The target, an isochorismatase-like domain-containing protein from Sphingopyxis: MSKAALIVIDVQRGMFAFPDQPPHDGEAVLSRIASLVARARETSTPLIFVQHDGGAGHPLEKPNEGWGVHPGTGYREGDAVVEKRNPDAFQNTDLQERLADLDVSTLVLTGMMTEYCVDTTCRRAFSLGYDVVLASDAHTTFSKPGLAGDMIVRHHNEILGNGFAKIETAADIEFKQYEALQ

The starting design, a 66-residue minibinder: MTEEERRRERIEAMSTEEKVELYKALARRLGIQENFIPWMVALMKSGKTSPEAYIMRMIREVKKLQ

The predicted pose of the binder on its target:
């Protein structure tokens, strides 16, 4: 794997704020994201959290509590954050500039929601020339009427794995160790 | 009294059911994904949130669309 960055998309408190309608497999997905975050730190792999402002009346309205990055991800104050207002994490943000400054050519994508920001960002990253790894069990969404959340996740793993991204489980993803240049 | 203060007082006087219907209309106008709307409605009905403030912010955003 060329130089990778771990990207945690929109895993914010408001996504978990209603216990009767949690994200599909939400606690396990949080745990897997936290494991990836810890391993990224151990290997000095670039780590970027994407934080969505959903606007007025949205569970992710900035600066309400729901807008905050979920602490279960292993987020710490001072970590790199890219704020966005659109599903595409590149659109009207400095994400691409930050990745270029870090000499990153591979993106490991995790987060929420599978069929919105994860999907859009995955496709956009591919079109921009990145190698994309989608952590197949580290993204999730909510069930819709007539379409269960697990089916949405499975469908997107299949589709995005066919021409856009390499699909790997969180456990199988390995980050390269980087040495500080002298 | 400002126009916004008069509007806030009118919203504060609404029943929970009236606020829910107003929220739904505003949320749809703003493009909030349908799966989030029942969540916000449930929070309003729980009494754990103060919906007047975010309904006011939603109205301001809708007015910007015009």
């Amino acid at each position: 794997m060329s130089k990778a960055a771990l990207i945690v998309i929109d895993v914010q408190r408001g996504m978990f704020a209603f216990p009767d309608q949690p994200p599909h497999d939400g606690e396990a997905v949080l745990s897997r994201i936290a494991s990836l975050v810890a391993r990224a730190r151990e290997t000095s792999t670039p780590l970027i959290f994407v934080q969505h402002d959903g606007g007025a009346g949205h569970p992710l309205e900035k600066p309400n509590e729901g807008w905050g990055v979920h602490p279960g991800t292993g987020y710490r104050e001072g970590d790199a954050v890219v704020e966005k207002r659109n599903p595409d994490a590149f659109q009207n943000t400095d994400l691409q500039e930050r990745l270029a400054d870090l000499d990153v050519s591979t993106l490991v994508l995790t987060g929420m929601m599978t069929e919105y920001c994860v999907d859009t960002t995955c496709r956009r990253a591919f079109s921009l020339g990145y190698d994309v790894v989608l952590a197949s069990d580290a993204h999730t969404t909510f069930s819709k009427p007539g379409l269960a959340g697990d089916m949405i996740v499975r469908h997107h793993n299949e589709i995005l794995g066919n021409g856009f991204a390499k699909i790997e489980t969180a456990a199988d993803i390995e980050f390269k160790q980087y040495e500080a240049l002298q | 009294m400002t126009e916004e203060e008069r509007r806030r007082e009118r919203i504060e006087a609404m029943s929970t059911e009236e606020k829910v219907e107003l929220y739904k209309a505003l949320a749809r106008r703003l493009g909030i994904q349908e799966n989030f709307i029942p969540w916000m409605v449930a929070l309003m009905k729980s009494g754990k949130t103060s919906p007047e403030a975010y309904i006011m912010r939603m109205i301001r955003e809708v007015k910007k669309l015009q």

The site consists mostly of target loops. Binder F36 and W39, on helix 3, share a largely hydrophobic patch that includes target M15, F18, P59, M113 and F142. Binder Y23, I32, Y54 and M58 gather around target G57, and binder R57 forms a salt bridge with target E61.

All structures and binding outcomes here come from computation, not measurement. Each trial is compared with the reference, the best design so far, which is initially the starting design.

Problem 1. Is the interaction with the target likely to be reinforced by A42D/R57W?

Solution. No, it is predicted to be severely undermined. Binder A42, on helix 3, has no lasting target contact, while R57, on helix 4, pairs with target E61. Tryptophan cannot make that salt bridge, which may explain the loss, although aspartate could also unsettle helix 3. The variant has no reliably modelled bound position.

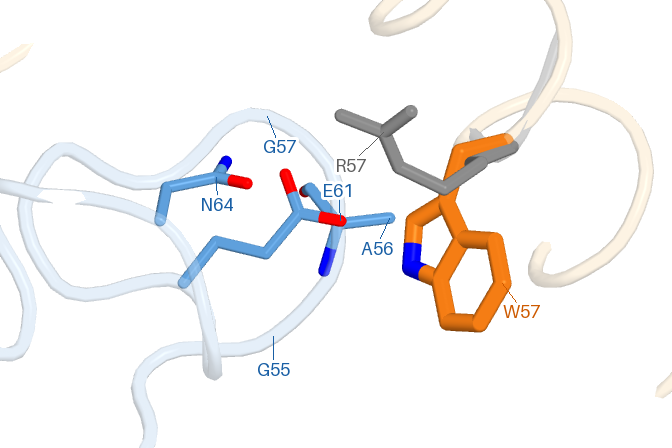
R57W overlaid on the earlier pose near target G57, E61 and N64, with the old side chain gray, the new one orange and target residues blue. Throughout, dashed lines are the polar contacts of just the one model drawn; only those that persist from model to model count as bonds in the text.

Problem 2. Would the F36Y/Y54W variant outcompete the reference for the target?

Solution. No, it is expected to lose by a wide margin. Binder F36 nestles among target M15, H58, P59, M113 and F142, and binder Y54, on helix 4, rests on target G57. A hydroxyl may be costly to bury in the first location, and a larger ring may crowd the second, but the variant's placement is too uncertain to tell.

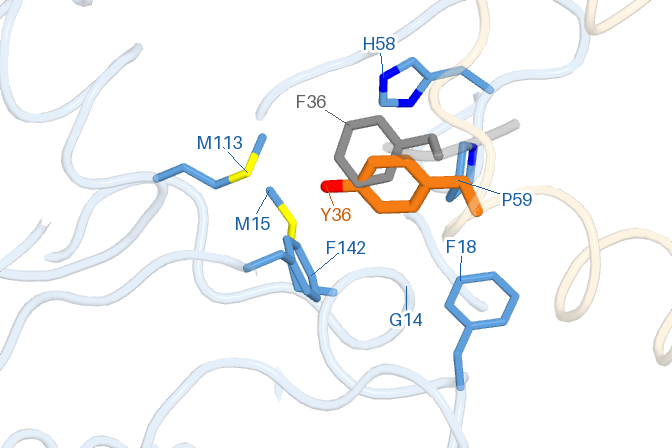
F36Y among target M15, F18, H58, P59, M113 and F142.

Problem 3. Classify the M40H/R57H variant as affinity-enhancing, affinity-reducing, or neutral toward the target.

Solution. Strongly affinity-reducing, by prediction. In the reference, binder M40 on helix 3 lies against target P59, and binder R57 pairs with target E61. No dependable complex emerges for the variant. Histidine is more polar than methionine and, unlike arginine, mostly uncharged, so both interactions could suffer.

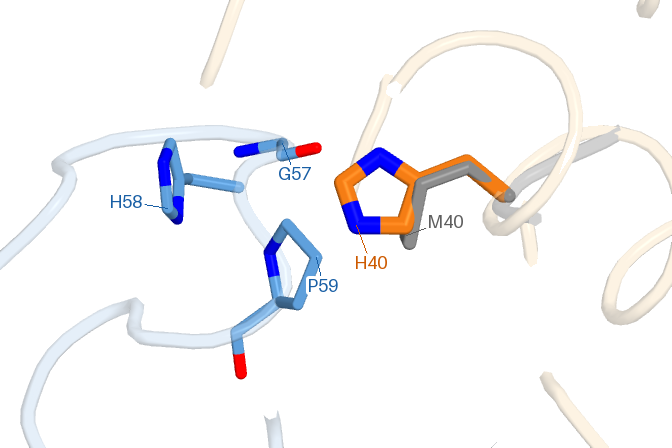
M40H overlaid on the earlier pose, beside target G57, H58 and P59.

Problem 4. True or false: with F36M/A42L, the binder no longer binds the target as well as the reference.

Solution. True, it is predicted to bind far less well. Binder A42 has no regular contact to lose, whereas F36 sits centrally in the hydrophobic patch. The new contacts are uncertain. Together with trial 2, this suggests that the patch prefers a flat, wholly nonpolar ring, though neither trial changes position 36 alone.

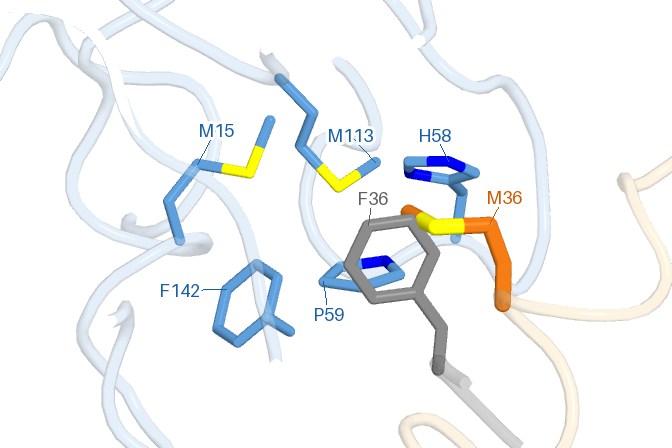
F36M with target M15, H58, P59, M113 and F142.

Problem 5. Is complex formation with the target favoured or disfavoured by W39M/L43I?

Solution. Favoured, according to the prediction. On helix 3, binder W39 touches target M15, F18, Q21, P59 and F142 and hydrogen-bonds to Q21. Methionine keeps only the packing with F18, Q21 and F142. A turn along, binder I43 reaches target F18, where L43 has no consistent partner. A slimmer, flexible side chain at 39 may let the helix settle better, but either substitution could be responsible. Both enter the reference.

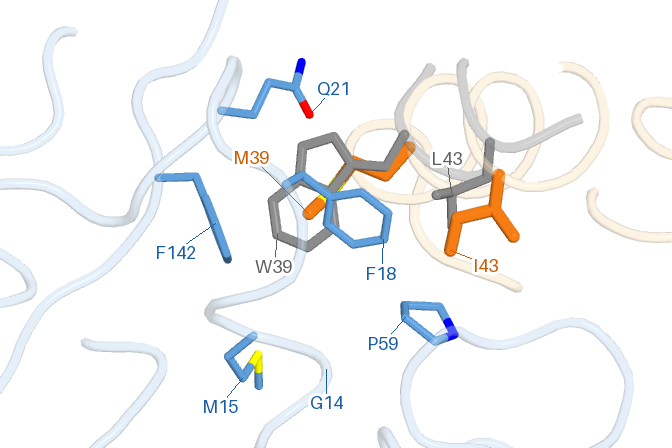
W39M/L43I with target M15, F18, Q21, P59 and F142.

Problem 6. Is Q33M/I43E likely to reinforce the interaction with the target?

Solution. No, the computed interaction is much weaker. Binder Q33, in a loop, leans on target Y116, and methionine keeps that contact while adding target M113. At binder position 43, however, glutamate gives up isoleucine's contact with target F18. A negative charge is a poor partner for that nonpolar ring, which plausibly outweighs any benefit in the loop.

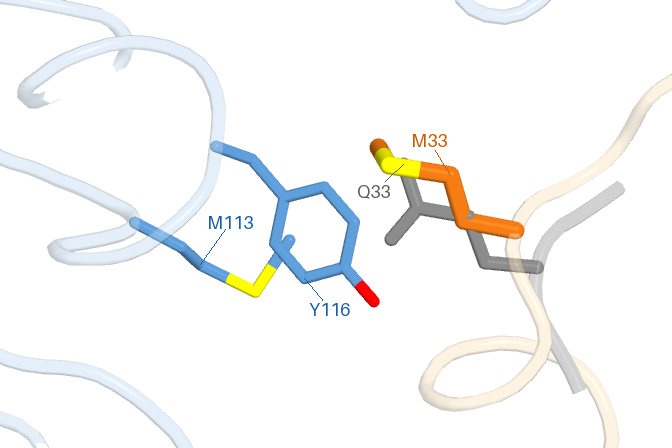
Q33M beside target M113 and Y116.

Problem 7. Would the I32L/Q33F variant win out over the reference in competition for the target?

Solution. No, it is predicted to fall far behind. These binder loop neighbours face different partners: I32 meets target G57 and H58, and Q33 meets target Y116. The variant cannot be placed with confidence. Altered branching and a rigid ring may fit the loop poorly, even though both new residues are hydrophobic.

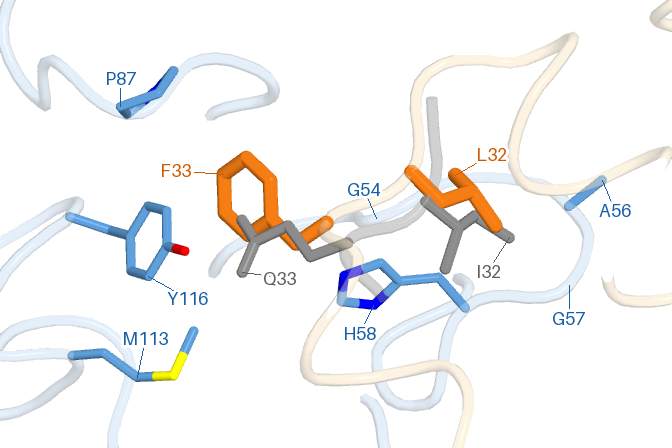
I32L/Q33F near target G57, H58, M113 and Y116.

Problem 8. Classify Y54W/M58S as enhancing, reducing, or neutral for affinity toward the target.

Solution. It sharply reduces the modelled affinity. On helix 4 of the reference, Y54 touches target G57 and hydrogen-bonds to target N64, while binder M58 covers target A56 and G57. Tryptophan lacks the tyrosine hydroxyl, and serine lacks methionine's reach. Either could matter, but there is no trustworthy bound structure to check.

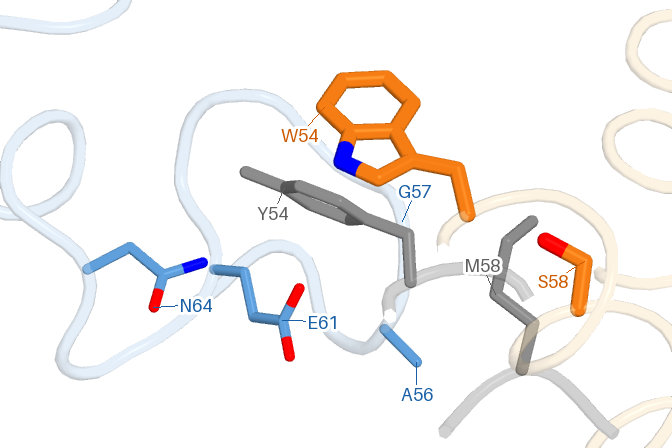
Y54W/M58S with target A56, G57, E61 and N64.

Problem 9. True or false: with L30Y/M40F, the binder holds the target less well than the reference does.

Solution. True, its predicted hold is far weaker. Binder L30, on helix 2, only grazes target A56, and binder M40 fits against target H58 and P59. Aromatic rings may be too bulky beside this target loop, although the variant's own contacts remain unresolved.

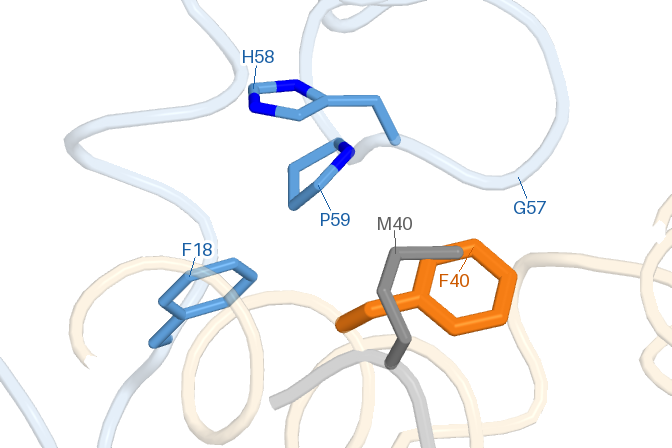
M40F with target F18, G57, H58 and P59.

Problem 10. Does M39V/I43M favour or disfavour complex formation?

Solution. It is predicted to disfavour it heavily. Binder V39 retains methionine's contacts with target F18 and Q21 but loses F142, while binder position 43 touches target F18 both before and after. Valine's shorter reach and lower helix propensity offer a reasonable explanation, though the new shape at 43 may contribute.

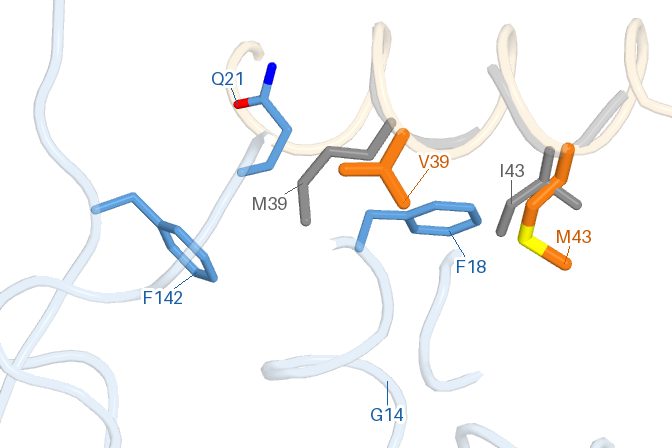
M39V/I43M with target F18, Q21 and F142.

Problem 11. Is the interaction with the target likely to be strengthened by the binder substitutions Q33Y/E61P?

Solution. No, it is expected to be greatly weakened. Binder Q33 rests on target Y116, and the binder's own E61 just brushes target A56. No convincing arrangement is found for the variant. Proline lacks a backbone amide hydrogen and may disrupt helix 4, while tyrosine may crowd the loop, as phenylalanine might in trial 7.

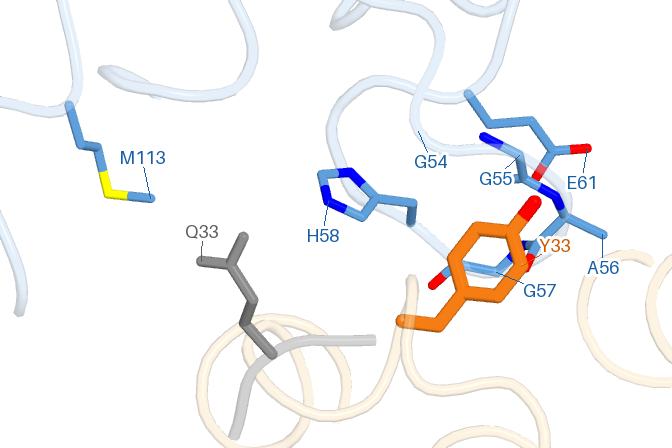
Q33Y overlaid on the earlier pose, near target A56, G57, H58 and M113.

Problem 12. Would the N35I/K63E variant outcompete the reference for the target?

Solution. Yes, the prediction is that it would. Binder N35, on helix 3, only skims target Q21, M113 and F142, whereas isoleucine sits against F142. Binder Q33 also recovers a hydrogen bond to target H58 seen in the starting design. Binder position 63, on helix 4, has no stable target contact either way. Extending the nonpolar face of helix 3 is a plausible cause, though it is not tested alone. Both substitutions are carried forward.

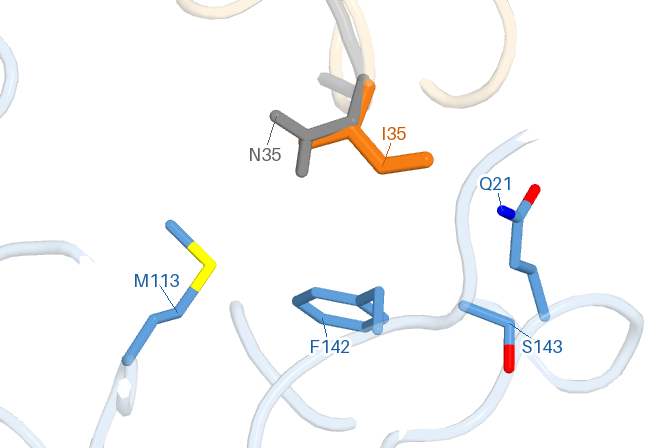
N35I with target Q21, M113, F142 and S143.

Problem 13. Classify the M40F/M58H variant as affinity-enhancing, affinity-reducing, or neutral.

Solution. Affinity-reducing, with a large predicted drop. Binder M40 now spans target F18 and P59, and binder M58 lies over target A56 and G57. Where their replacements sit is unclear. Phenylalanine at 40 again accompanies a loss, hinting that a flexible chain fits better, but a polar ring at 58 could also be to blame.

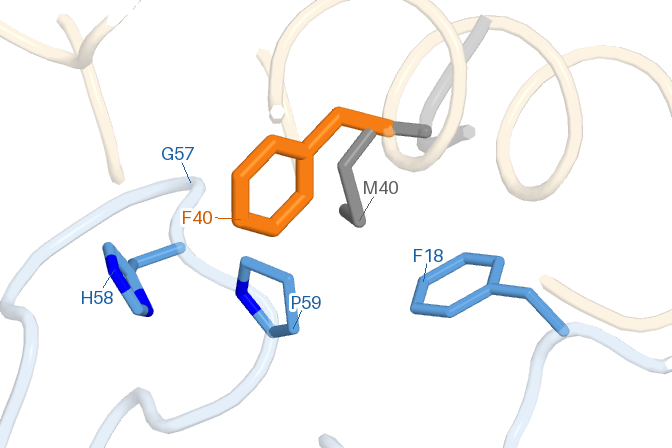
M40F overlaid on the earlier pose, near target F18, H58 and P59.

Problem 14. True or false: with L30E/M40L, the binder no longer matches the reference in binding the target.

Solution. True, computed binding is much poorer. Binder L30 lies at the fringe of target A56, and binder M40 contacts target F18 and P59. The variant yields no credible bound geometry. Leucine preserves hydrophobicity at 40, so methionine's unbranched shape may be what counts. Alternatively, the new charge at 30 may do the damage.

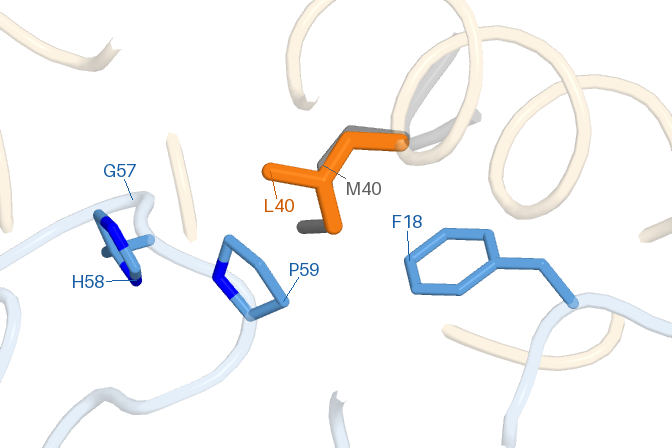
M40L with target F18, G57, H58 and P59.

Problem 15. Is complex formation with the target favoured or disfavoured by V20I/M56E?

Solution. Favoured, as modelled. Neither binder position 20, on helix 2, nor 56, on helix 4, makes persistent target contact before or after, so their contacts do not explain the gain. Elsewhere, binder F36 picks up target F18, perhaps through a small adjustment of the helices. Both substitutions join the reference.

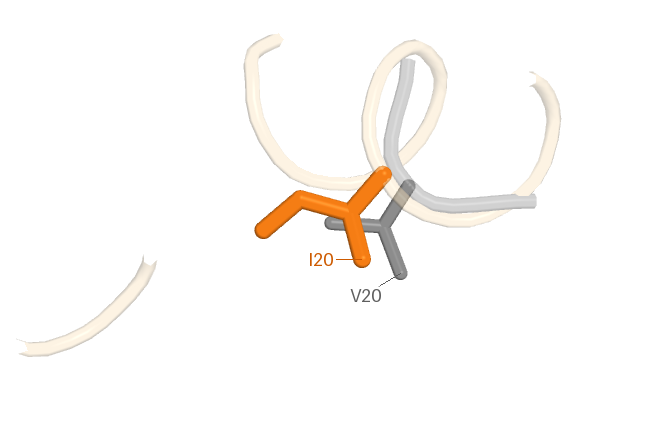
V20I, with no target residue near enough to be drawn.

Problem 16. Is L30M/M58F likely to reinforce the interaction with the target?

Solution. No, it is predicted to undermine it substantially. Binder F58 touches target A56 and G57 just as methionine does, and binder M30 loses leucine's faint contact with A56. Beyond the substituted positions, binder Y23 stops packing against target G57, and binder F36 loses target F18. The ring at 58 may keep its own partners while displacing other parts of the binder, though its effect is not isolated.

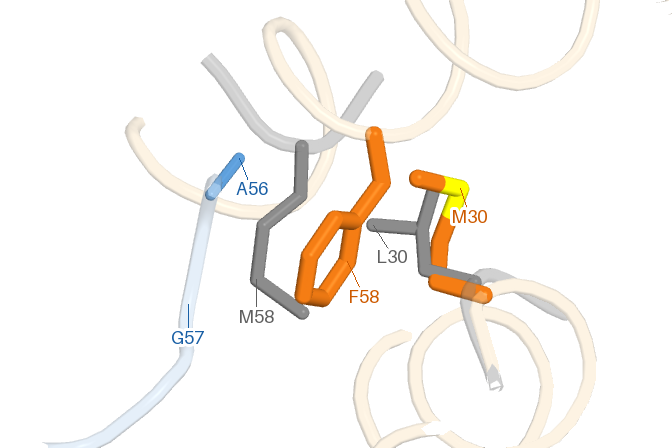
L30M/M58F beside target A56 and G57.

The best design overall comes from trial 15 and carries V20I/N35I/W39M/L43I/M56E/K63E. It is predicted to be far better than the starting design, and its interface is modelled with confidence.

Its sequence: MTEEERRRERIEAMSTEEKIELYKALARRLGIQEIFIPMMVAIMKSGKTSPEAYIERMIREVEKLQ

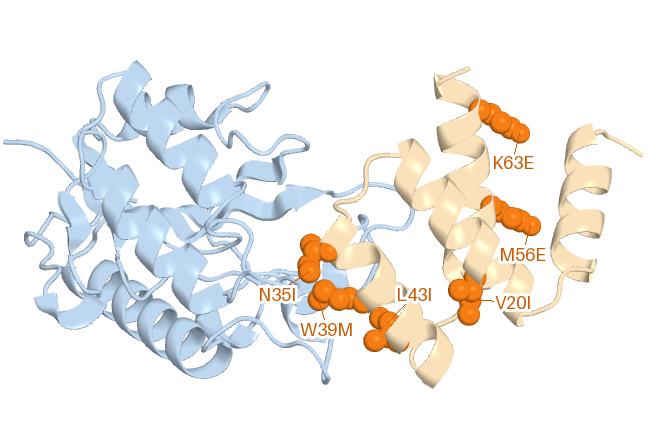
The final complex, with the target pale blue, the binder pale orange and side chains that differ from the start as orange spheres.

For this target, the predictions favour a nonpolar face on binder helix 3. Phenylalanine at 36 is its centre, meeting target M15, F18, H58, P59, M113 and F142. Flexible methionines suit position 39, against target F18, Q21 and F142, and position 40, against target F18 and P59. Isoleucines flank them: 43 meets target F18, and 35, first seen on target F142, lies against target K144 in the final model.

Around target G57, the favoured design keeps binder Y23, I32, Y54 and M58, with Y23 hydrogen-bonding to the glycine backbone. It also keeps binder Q33 for a hydrogen bond to target H58 and packing with Y116, and binder R57 for the salt bridge to target E61.

Because substitutions come in pairs, the cautions are inferences. The predictions argue against replacing binder F36, M40, R57 or M58, and against valine at 39, a negative charge at 43, aromatic rings at 33, tryptophan at 54 and proline within helix 4. They favour side chains matched in shape and reach over added bulk.